User: Which surface of this bacterial mannose-6-phosphate isomerase does the antibody Fv cover?

Target: MVKVNESEREYRFGDSGPKYLRRGPHLSSGVVVFKPGQDFQGHHHKIMEESFLIIEGELDFYIDDVLVKCVQGDLITAEPGETHYIINNSTSNAKAVFMLAPFQDQDKYVQE

Starting Fv: VH: QITLKESGPTLVKPTQTLTLTCTVSGFSLTNFGVHWIRQPPGKALEWLGVIFPSDLKRYNAAFMSRLTITKDNSKNQVVLTMNNMDPVDTATYYCARATIGQYALAYWGQGTLVTVSS VL: DIQMTQSPSSLSASVGDRVTITCKASQDINKYLAWYQQKPGKAPKLLIYDASNRATGVPDRFSGSGYGTDFTFTISSLQPEDIATYFCQQDYNLRGTFGQGTKLEIK

Co-folded model of the target and the binder:
Amino acid sequence: MVKVNESEREYRFGDSGPKYLRRGPHLSSGVVVFKPGQDFQGHHHKIMEESFLIIEGELDFYIDDVLVKCVQGDLITAEPGETHYIINNSTSNAKAVFMLAPFQDQDKYVQE
Amino acid sequence: QITLKESGPTLVKPTQTLTLTCTVSGFSLTNFGVHWIRQPPGKALEWLGVIFPSDLKRYNAAFMSRLTITKDNSKNQVVLTMNNMDPVDTATYYCARATIGQYALAYWGQGTLVTVSS
Amino acid sequence: DIQMTQSPSSLSASVGDRVTITCKASQDINKYLAWYQQKPGKAPKLLIYDASNRATGVPDRFSGSGYGTDFTFTISSLQPEDIATYFCQQDYNLRGTFGQGTKLEIK
Repeated sequence: MVKVNESEREYRFGDSGPKYLRRGPHLSSGVVVFKPGQDFQGHHHKIMEESFLIIEGELDFYIDDVLVKCVQGDLITAEPGETHYIINNSTSNAKAVFMLAPFQDQDKYVQE
Repeated sequence: QITLKESGPTLVKPTQTLTLTCTVSGFSLTNFGVHWIRQPPGKALEWLGVIFPSDLKRYNAAFMSRLTITKDNSKNQVVLTMNNMDPVDTATYYCARATIGQYALAYWGQGTLVTVSS
Repeated sequence: DIQMTQSPSSLSASVGDRVTITCKASQDINKYLAWYQQKPGKAPKLLIYDASNRATGVPDRFSGSGYGTDFTFTISSLQPEDIATYFCQQDYNLRGTFGQGTKLEIK
């Protein structure tokens, strides 16, 4: 059994960006915060699928450049090979749980 | 006050490279994407491309072989570079930004006319 | 790329007339369509976003409707100051392509 509280980890950008809570051996997961207007460069995975459960606010996902607006409670999955780009085009912070499976140590390919 | 202003040469010779700068004020390039649009005299608006806060870029397929958009967040500048200019590229060039919560373009620069001729 | 086709390309109408312009997308764009007004020598002005929502300060005579591929822009009672070219734009797929425009003139 492994237990961690997210307060024991730091966001990549201090108060925003991803925060990994579990990395392998079978999956990775964590939380990600987007400030208003914040986005991250698009990417895809060749082996892993990546799912996002929106737990606070709203996020706009472009899956292979096609817009899907997500709100609290939505689960969206990018399949292997699907590029996903995410932006918080709202006025408040957004937070999602992200999940990647099956775990691969080096499987992130940045778009452009 | 949110403003965008295009600057650069008004006359370019065929085959030369055009460089235009969009200088922004009243907002941060770390929070908003900036689009480039052009309009040949008397013709339709042509969307050229966009750069987003994370440096994600998208280009109109008709121009992507010769078009580059870059930015410098600290200088509040977005730069359009277009190679191999031709007289058909004569147009007014605009930069523009959406309102938060939307993707429609609410804020436009005044535009700059670029003439391509010998 | 998503193609946007406007109809008509030009239109002549009298003050007080109801004016209708259409825009057709080459594929489903949900509601993500905007309408712009452009007067000669000026930058475009956003009138309608998300197919039907008026931008701030836009008079009530301007309206839009539609979903999917077929969109309509309406001026309920044409005013002299409405002489302009009108453009639609899709903002569905990170590539904000424009329609060809509709030039509106007063008879």

Advisor: It covers strands bearing target Tyr62, Val66, Leu67 and Tyr85, and loops bearing target Asp39, Asp65 and Asn89. Numbering runs sequentially along each chain, without an antibody scheme. All structures and binding changes here are computed, not measured.

User: For the first round, identify the impact of lysine in place of light-chain Tyr32.

Advisor: Predicted binding strength decreases. The CDR-L1 tyrosine rests against target Leu67 and Lys69, while lysine keeps only Leu67, perhaps repelled by the like charge of Lys69.

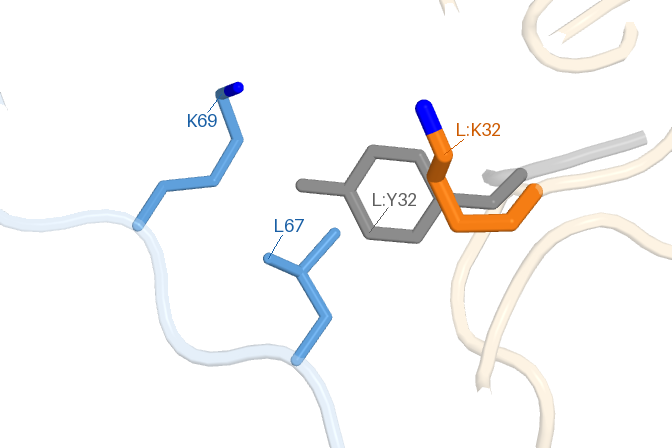
Lysine (orange) in place of light-chain Tyr32 (gray), with target Leu67 and Lys69 (blue). Throughout, dashed lines are the polar contacts of just the one model drawn; the description keeps to bonds found in a majority of the models.

User: Do arginine in place of heavy-chain Leu56 and tryptophan in place of light-chain Leu94 cost anything against the parent, our best design so far?

Advisor: Yes, much predicted binding is lost. Both leucines touch target Tyr85, and the light-chain one also meets Tyr62 and Asp65. The variant cannot be placed reliably, so crowding is only a guess, and neither mutation can be singled out.

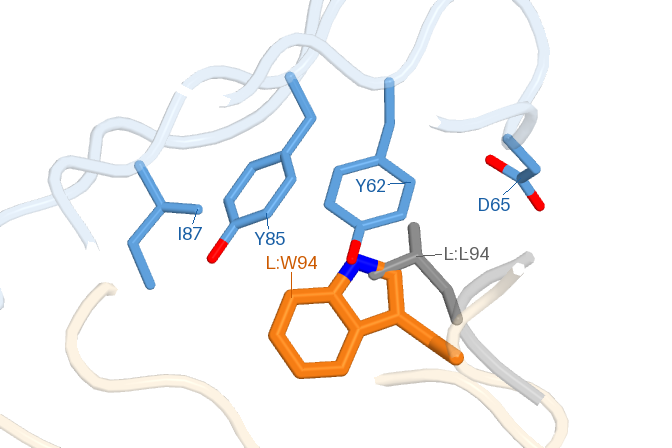
Tryptophan in place of light-chain Leu94, overlaid on the parent's pose, with target Tyr62, Asp65 and Tyr85.

User: True or false: glycine in place of heavy-chain Asn31, with asparagine in place of heavy-chain Gly101, changes binding very little.

Advisor: False; modelled binding deteriorates sharply. Heavy-chain Asn31 only grazes target Pro36 and Gly37, but Gly101 in CDR-H3 hydrogen-bonds backbone to backbone with target Asn89. A side chain might obstruct that approach, though the variant's structure is uncertain and either mutation could be responsible.

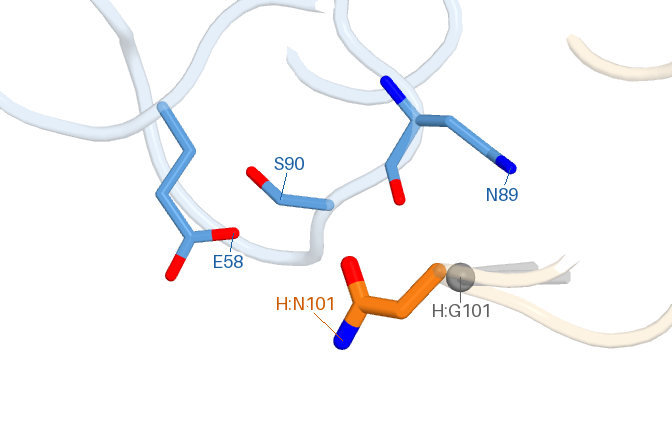
Asparagine in place of heavy-chain Gly101, with target Asn89 and Ser90.

User: Does leucine in place of heavy-chain Ser54 make a weaker binder?

Advisor: Yes, far weaker in prediction. This CDR-H2 serine nestles against target Asp39 and Phe40, hydrogen-bonding to Asp39 through both backbone and side chain. Leucine is bulkier and lacks the hydroxyl, which may be why no dependable pose emerges.

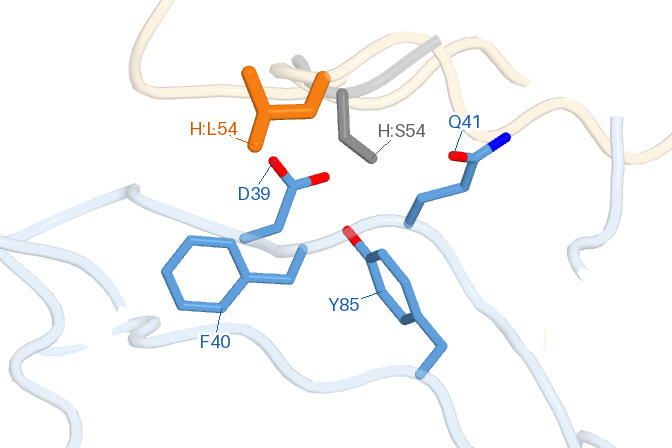
Leucine in place of heavy-chain Ser54, with target Asp39 and Phe40.

User: Identify the impact of tyrosine in place of heavy-chain Lys57.

Advisor: Computed binding strength falls steeply. The lysine merely brushes target Glu112, and the variant's placement is unresolved, so the contacts do not explain the loss.

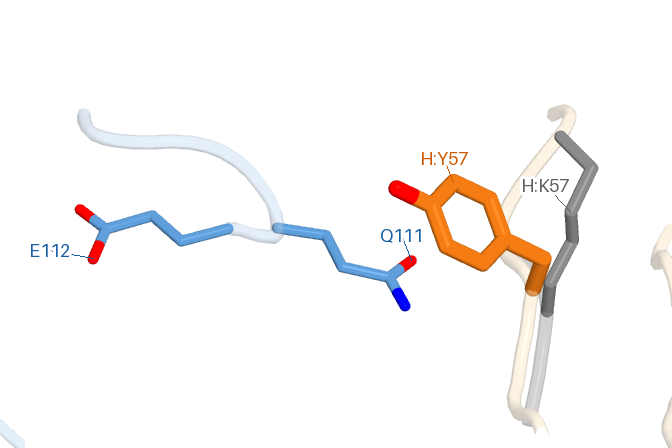
Tyrosine in place of heavy-chain Lys57, with target Gln111 and Glu112.

User: Does tyrosine in place of heavy-chain Leu56 cost us anything?

Advisor: No, it gains predicted binding and becomes the parent. Leucine touches only target Tyr85; tyrosine adds Gln41 and Gly42, suggesting that its ring covers this patch better. The heavy-chain Ser54 backbone also gains a hydrogen bond to target Gln41, while heavy-chain Arg58 loses packing against target Asp65.

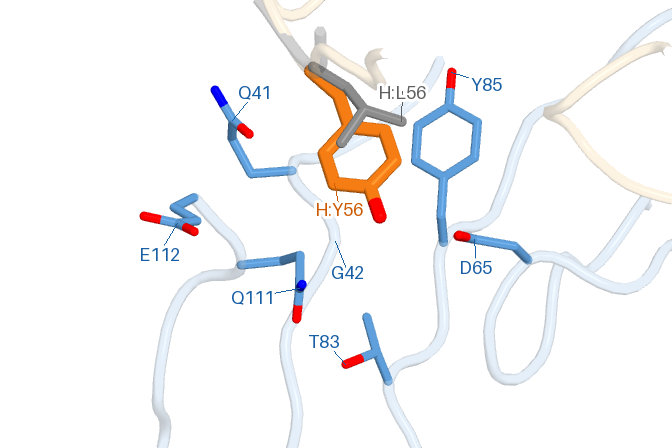
Tyrosine in place of heavy-chain Leu56, with target Gln41, Gly42 and Tyr85.

User: True or false: valine in place of heavy-chain Ile100 changes binding very little.

Advisor: True, as modelled. Both lie against target Ser90, so isoleucine's extra carbon seems dispensable. The parent keeps isoleucine.

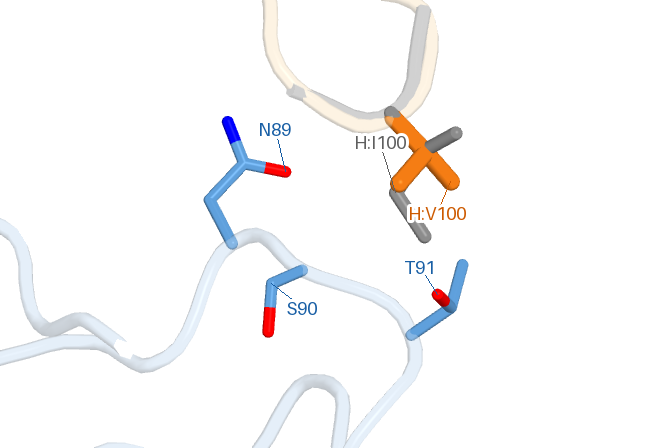
Valine in place of heavy-chain Ile100, with target Ser90 and Thr91.

User: Does isoleucine in place of light-chain Leu94 make a weaker binder?

Advisor: No, a far stronger one by prediction, and it is carried forward. Both versions of this CDR-L3 residue contact target Tyr62 and Asp65, with a backbone hydrogen bond to Asp65. Branching nearer the backbone may improve the fit, but the unchanged contacts leave the gain unexplained.

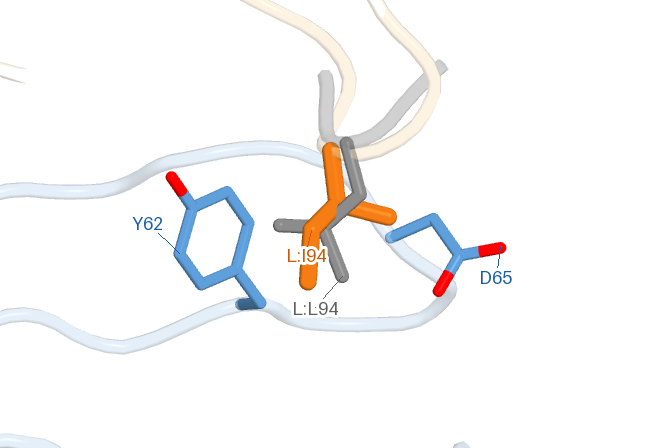
Isoleucine in place of light-chain Leu94, with target Tyr62 and Asp65.

User: Identify the impact of threonine in place of heavy-chain Arg58.

Advisor: Expected binding strength decreases. Arginine forms a salt bridge with target Asp65, which the short, neutral threonine scarcely reaches. Losing that charge pair is the likely cause.

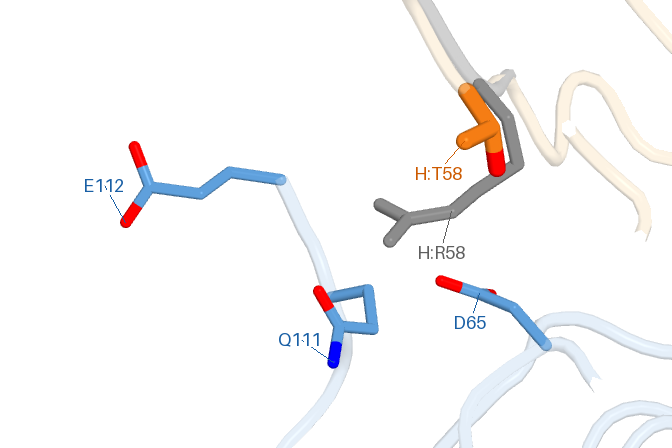
Threonine in place of heavy-chain Arg58, with target Asp65.

User: Does valine in place of heavy-chain Tyr56 cost us anything?

Advisor: Yes, the predicted loss is large. Valine keeps target Gln41 and Tyr85 but gives up Gly42 and Gln111, and heavy-chain Ser54 loses its bond to target Gln41. Valine appears too short to span the patch.

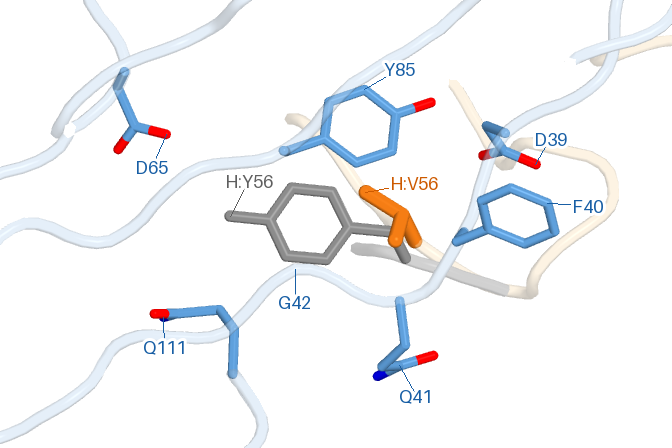
Valine in place of heavy-chain Tyr56, with target Gln41, Gly42, Tyr85 and Gln111.

User: True or false: tyrosine in place of heavy-chain Ser54 changes binding very little.

Advisor: False; computed binding deteriorates greatly. Tyrosine lies against target Asp39, Phe40 and Gln41 but makes none of serine's hydrogen bonds. Heavy-chain Tyr56 and Ile100 also lose touch with target Gln41 and Thr91, respectively. As with leucine, bulk seems a poor substitute for close polar bonding.

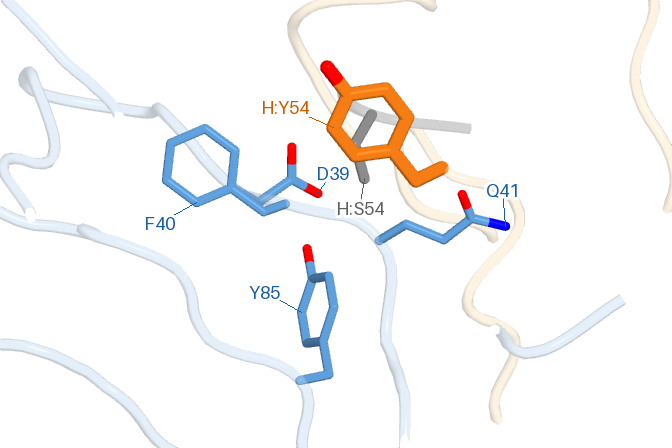
Tyrosine in place of heavy-chain Ser54, with target Asp39, Phe40 and Gln41.

User: Does phenylalanine in place of heavy-chain Tyr56 make a weaker binder?

Advisor: No, predicted binding is about unchanged, and tyrosine stays. Phenylalanine keeps target Gly42 and Tyr85 while dropping Gln41 and Gln111, and heavy-chain Arg58 regains packing against target Asp65. The ring apparently matters more than its hydroxyl.

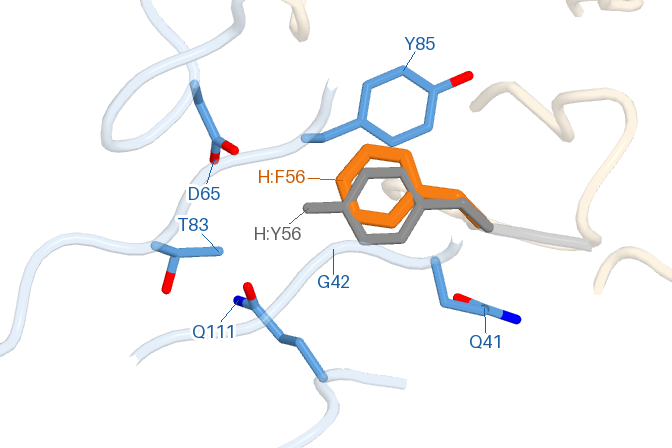
Phenylalanine in place of heavy-chain Tyr56, with target Gly42 and Tyr85.

User: Identify the impact of tyrosine in place of heavy-chain Lys57 together with valine in place of light-chain Asp91.

Advisor: Modelled binding strength increases, and both mutations join the parent. Where lysine has no steady contact, tyrosine leans on target Gln111 and bonds to it through its own backbone. Valine, like aspartate, only skims target Leu67, and heavy-chain Tyr56 loses target Gln41. The same tyrosine alone fares badly on the starting design, so the valine, the changed parent or both may matter; neither mutation earns sole credit.

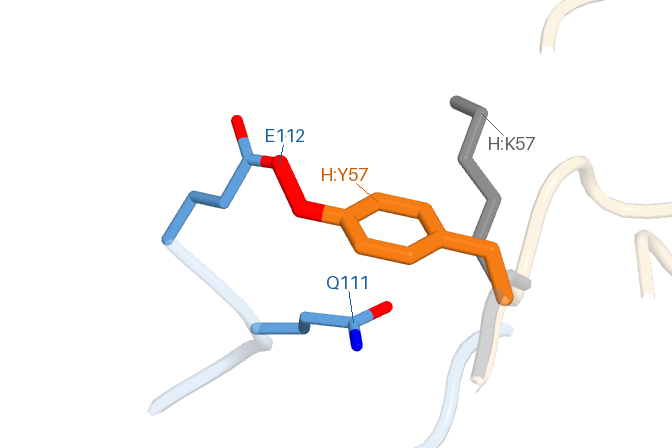
Tyrosine in place of heavy-chain Lys57, with target Gln111 and Glu112.

User: Does isoleucine in place of light-chain Tyr92 cost us anything?

Advisor: No cost; predicted binding holds, and the parent stands. Either residue touches target Val66 and pairs backbones with target Leu67, a bond that needs no ring. Heavy-chain Tyr56 regains target Gln41 without evident benefit.

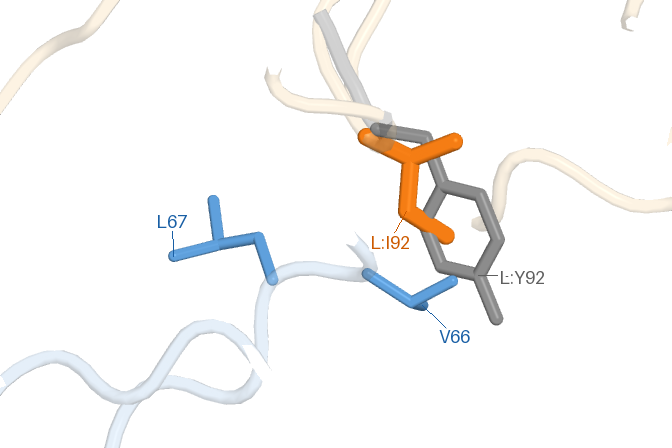
Isoleucine in place of light-chain Tyr92, with target Val66 and Leu67.

User: True or false: tyrosine in place of light-chain Asn93 changes binding very little.

Advisor: True in the predictions, so asparagine stays. Contact shifts from target Asp65 to Val66, seemingly an even trade.

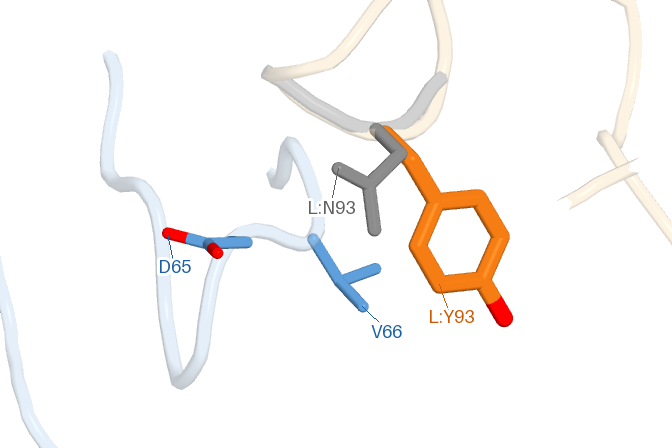
Tyrosine in place of light-chain Asn93, with target Asp65 and Val66.

User: Does tyrosine in place of heavy-chain Asn31 make a weaker binder?

Advisor: No, computed binding is much the same, and the parent is kept. In this parent the CDR-H1 asparagine hydrogen-bonds to the backbone of target Pro36, whereas tyrosine just grazes Pro36 and Gly37. That bond seems to contribute little.

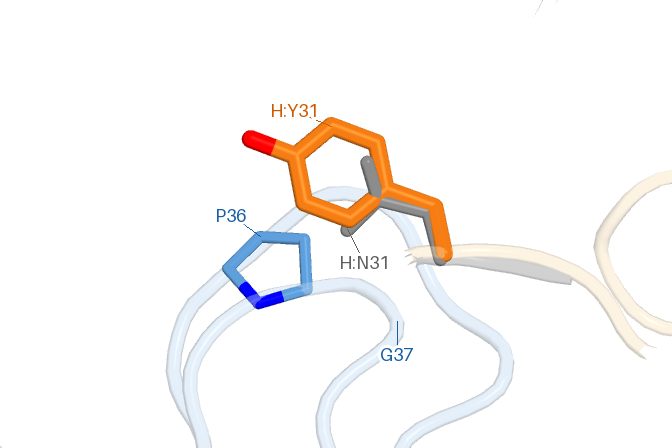
Tyrosine in place of heavy-chain Asn31, with target Pro36 and Gly37.

User: Identify the impact of histidine in place of heavy-chain Pro53 plus aspartate in place of heavy-chain Gly101.

Advisor: Predicted binding strength drops sharply. The proline sits against target Asp39, and the glycine backbone bonds to target Lys69 and Asn89. Either mutation could distort its loop, but they come together and yield no trustworthy structure, so the cause stays open.

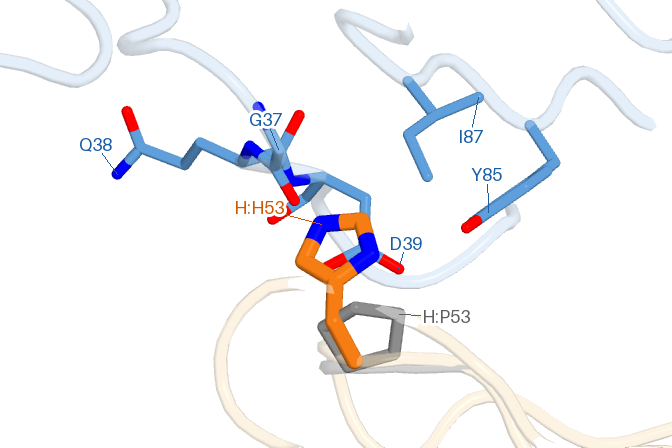
Histidine in place of heavy-chain Pro53, overlaid on the parent's pose, with target Gly37, Gln38 and Asp39.

User: Which design is best overall?

Advisor: The one carrying heavy-chain Tyr56 and Tyr57 with light-chain Val91 and Ile94. It is predicted to bind far better than the start, with a confidently modelled interface.

Its sequence: VH: QITLKESGPTLVKPTQTLTLTCTVSGFSLTNFGVHWIRQPPGKALEWLGVIFPSDYYRYNAAFMSRLTITKDNSKNQVVLTMNNMDPVDTATYYCARATIGQYALAYWGQGTLVTVSS VL: DIQMTQSPSSLSASVGDRVTITCKASQDINKYLAWYQQKPGKAPKLLIYDASNRATGVPDRFSGSGYGTDFTFTISSLQPEDIATYFCQQVYNIRGTFGQGTKLEIK

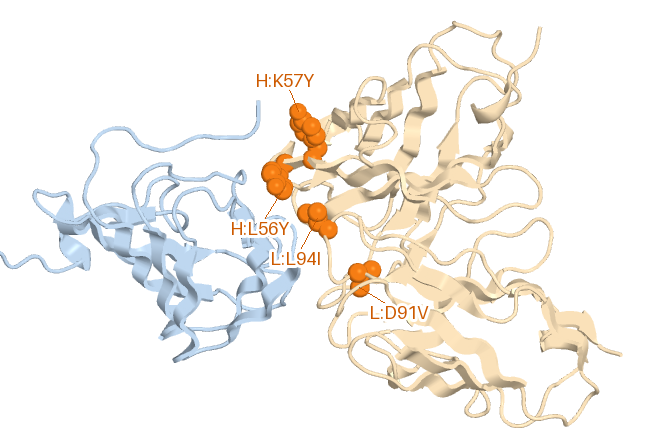
The final complex, target pale blue and binder pale orange, with side chains that differ from the start as orange spheres.

User: What does this target want from a binder?

Advisor: The predictions favor an aromatic ring at heavy-chain 56 over target Gly42 and Tyr85, and isoleucine at light-chain 94 against target Tyr62 and Asp65. They favor a small hydrogen-bonding serine at heavy-chain 54 for target Asp39, a positive arginine at heavy-chain 58 for target Asp65, and tyrosine at light-chain 32 by target Leu67 and Lys69. Heavy-chain Tyr57 and light-chain Val91 are supported only as a pair.

In CDR-H3, heavy-chain Gly101 and Tyr103 bond to target Asn89 and look worth keeping, though the glycine changes only in paired mutations and the tyrosine is untested. Heavy-chain 31 and 100 and light-chain 92 and 93 tolerate the single mutations tried. The predictions argue against bulk at heavy-chain 54, short side chains at heavy-chain 56 or 58, and lysine at light-chain 32.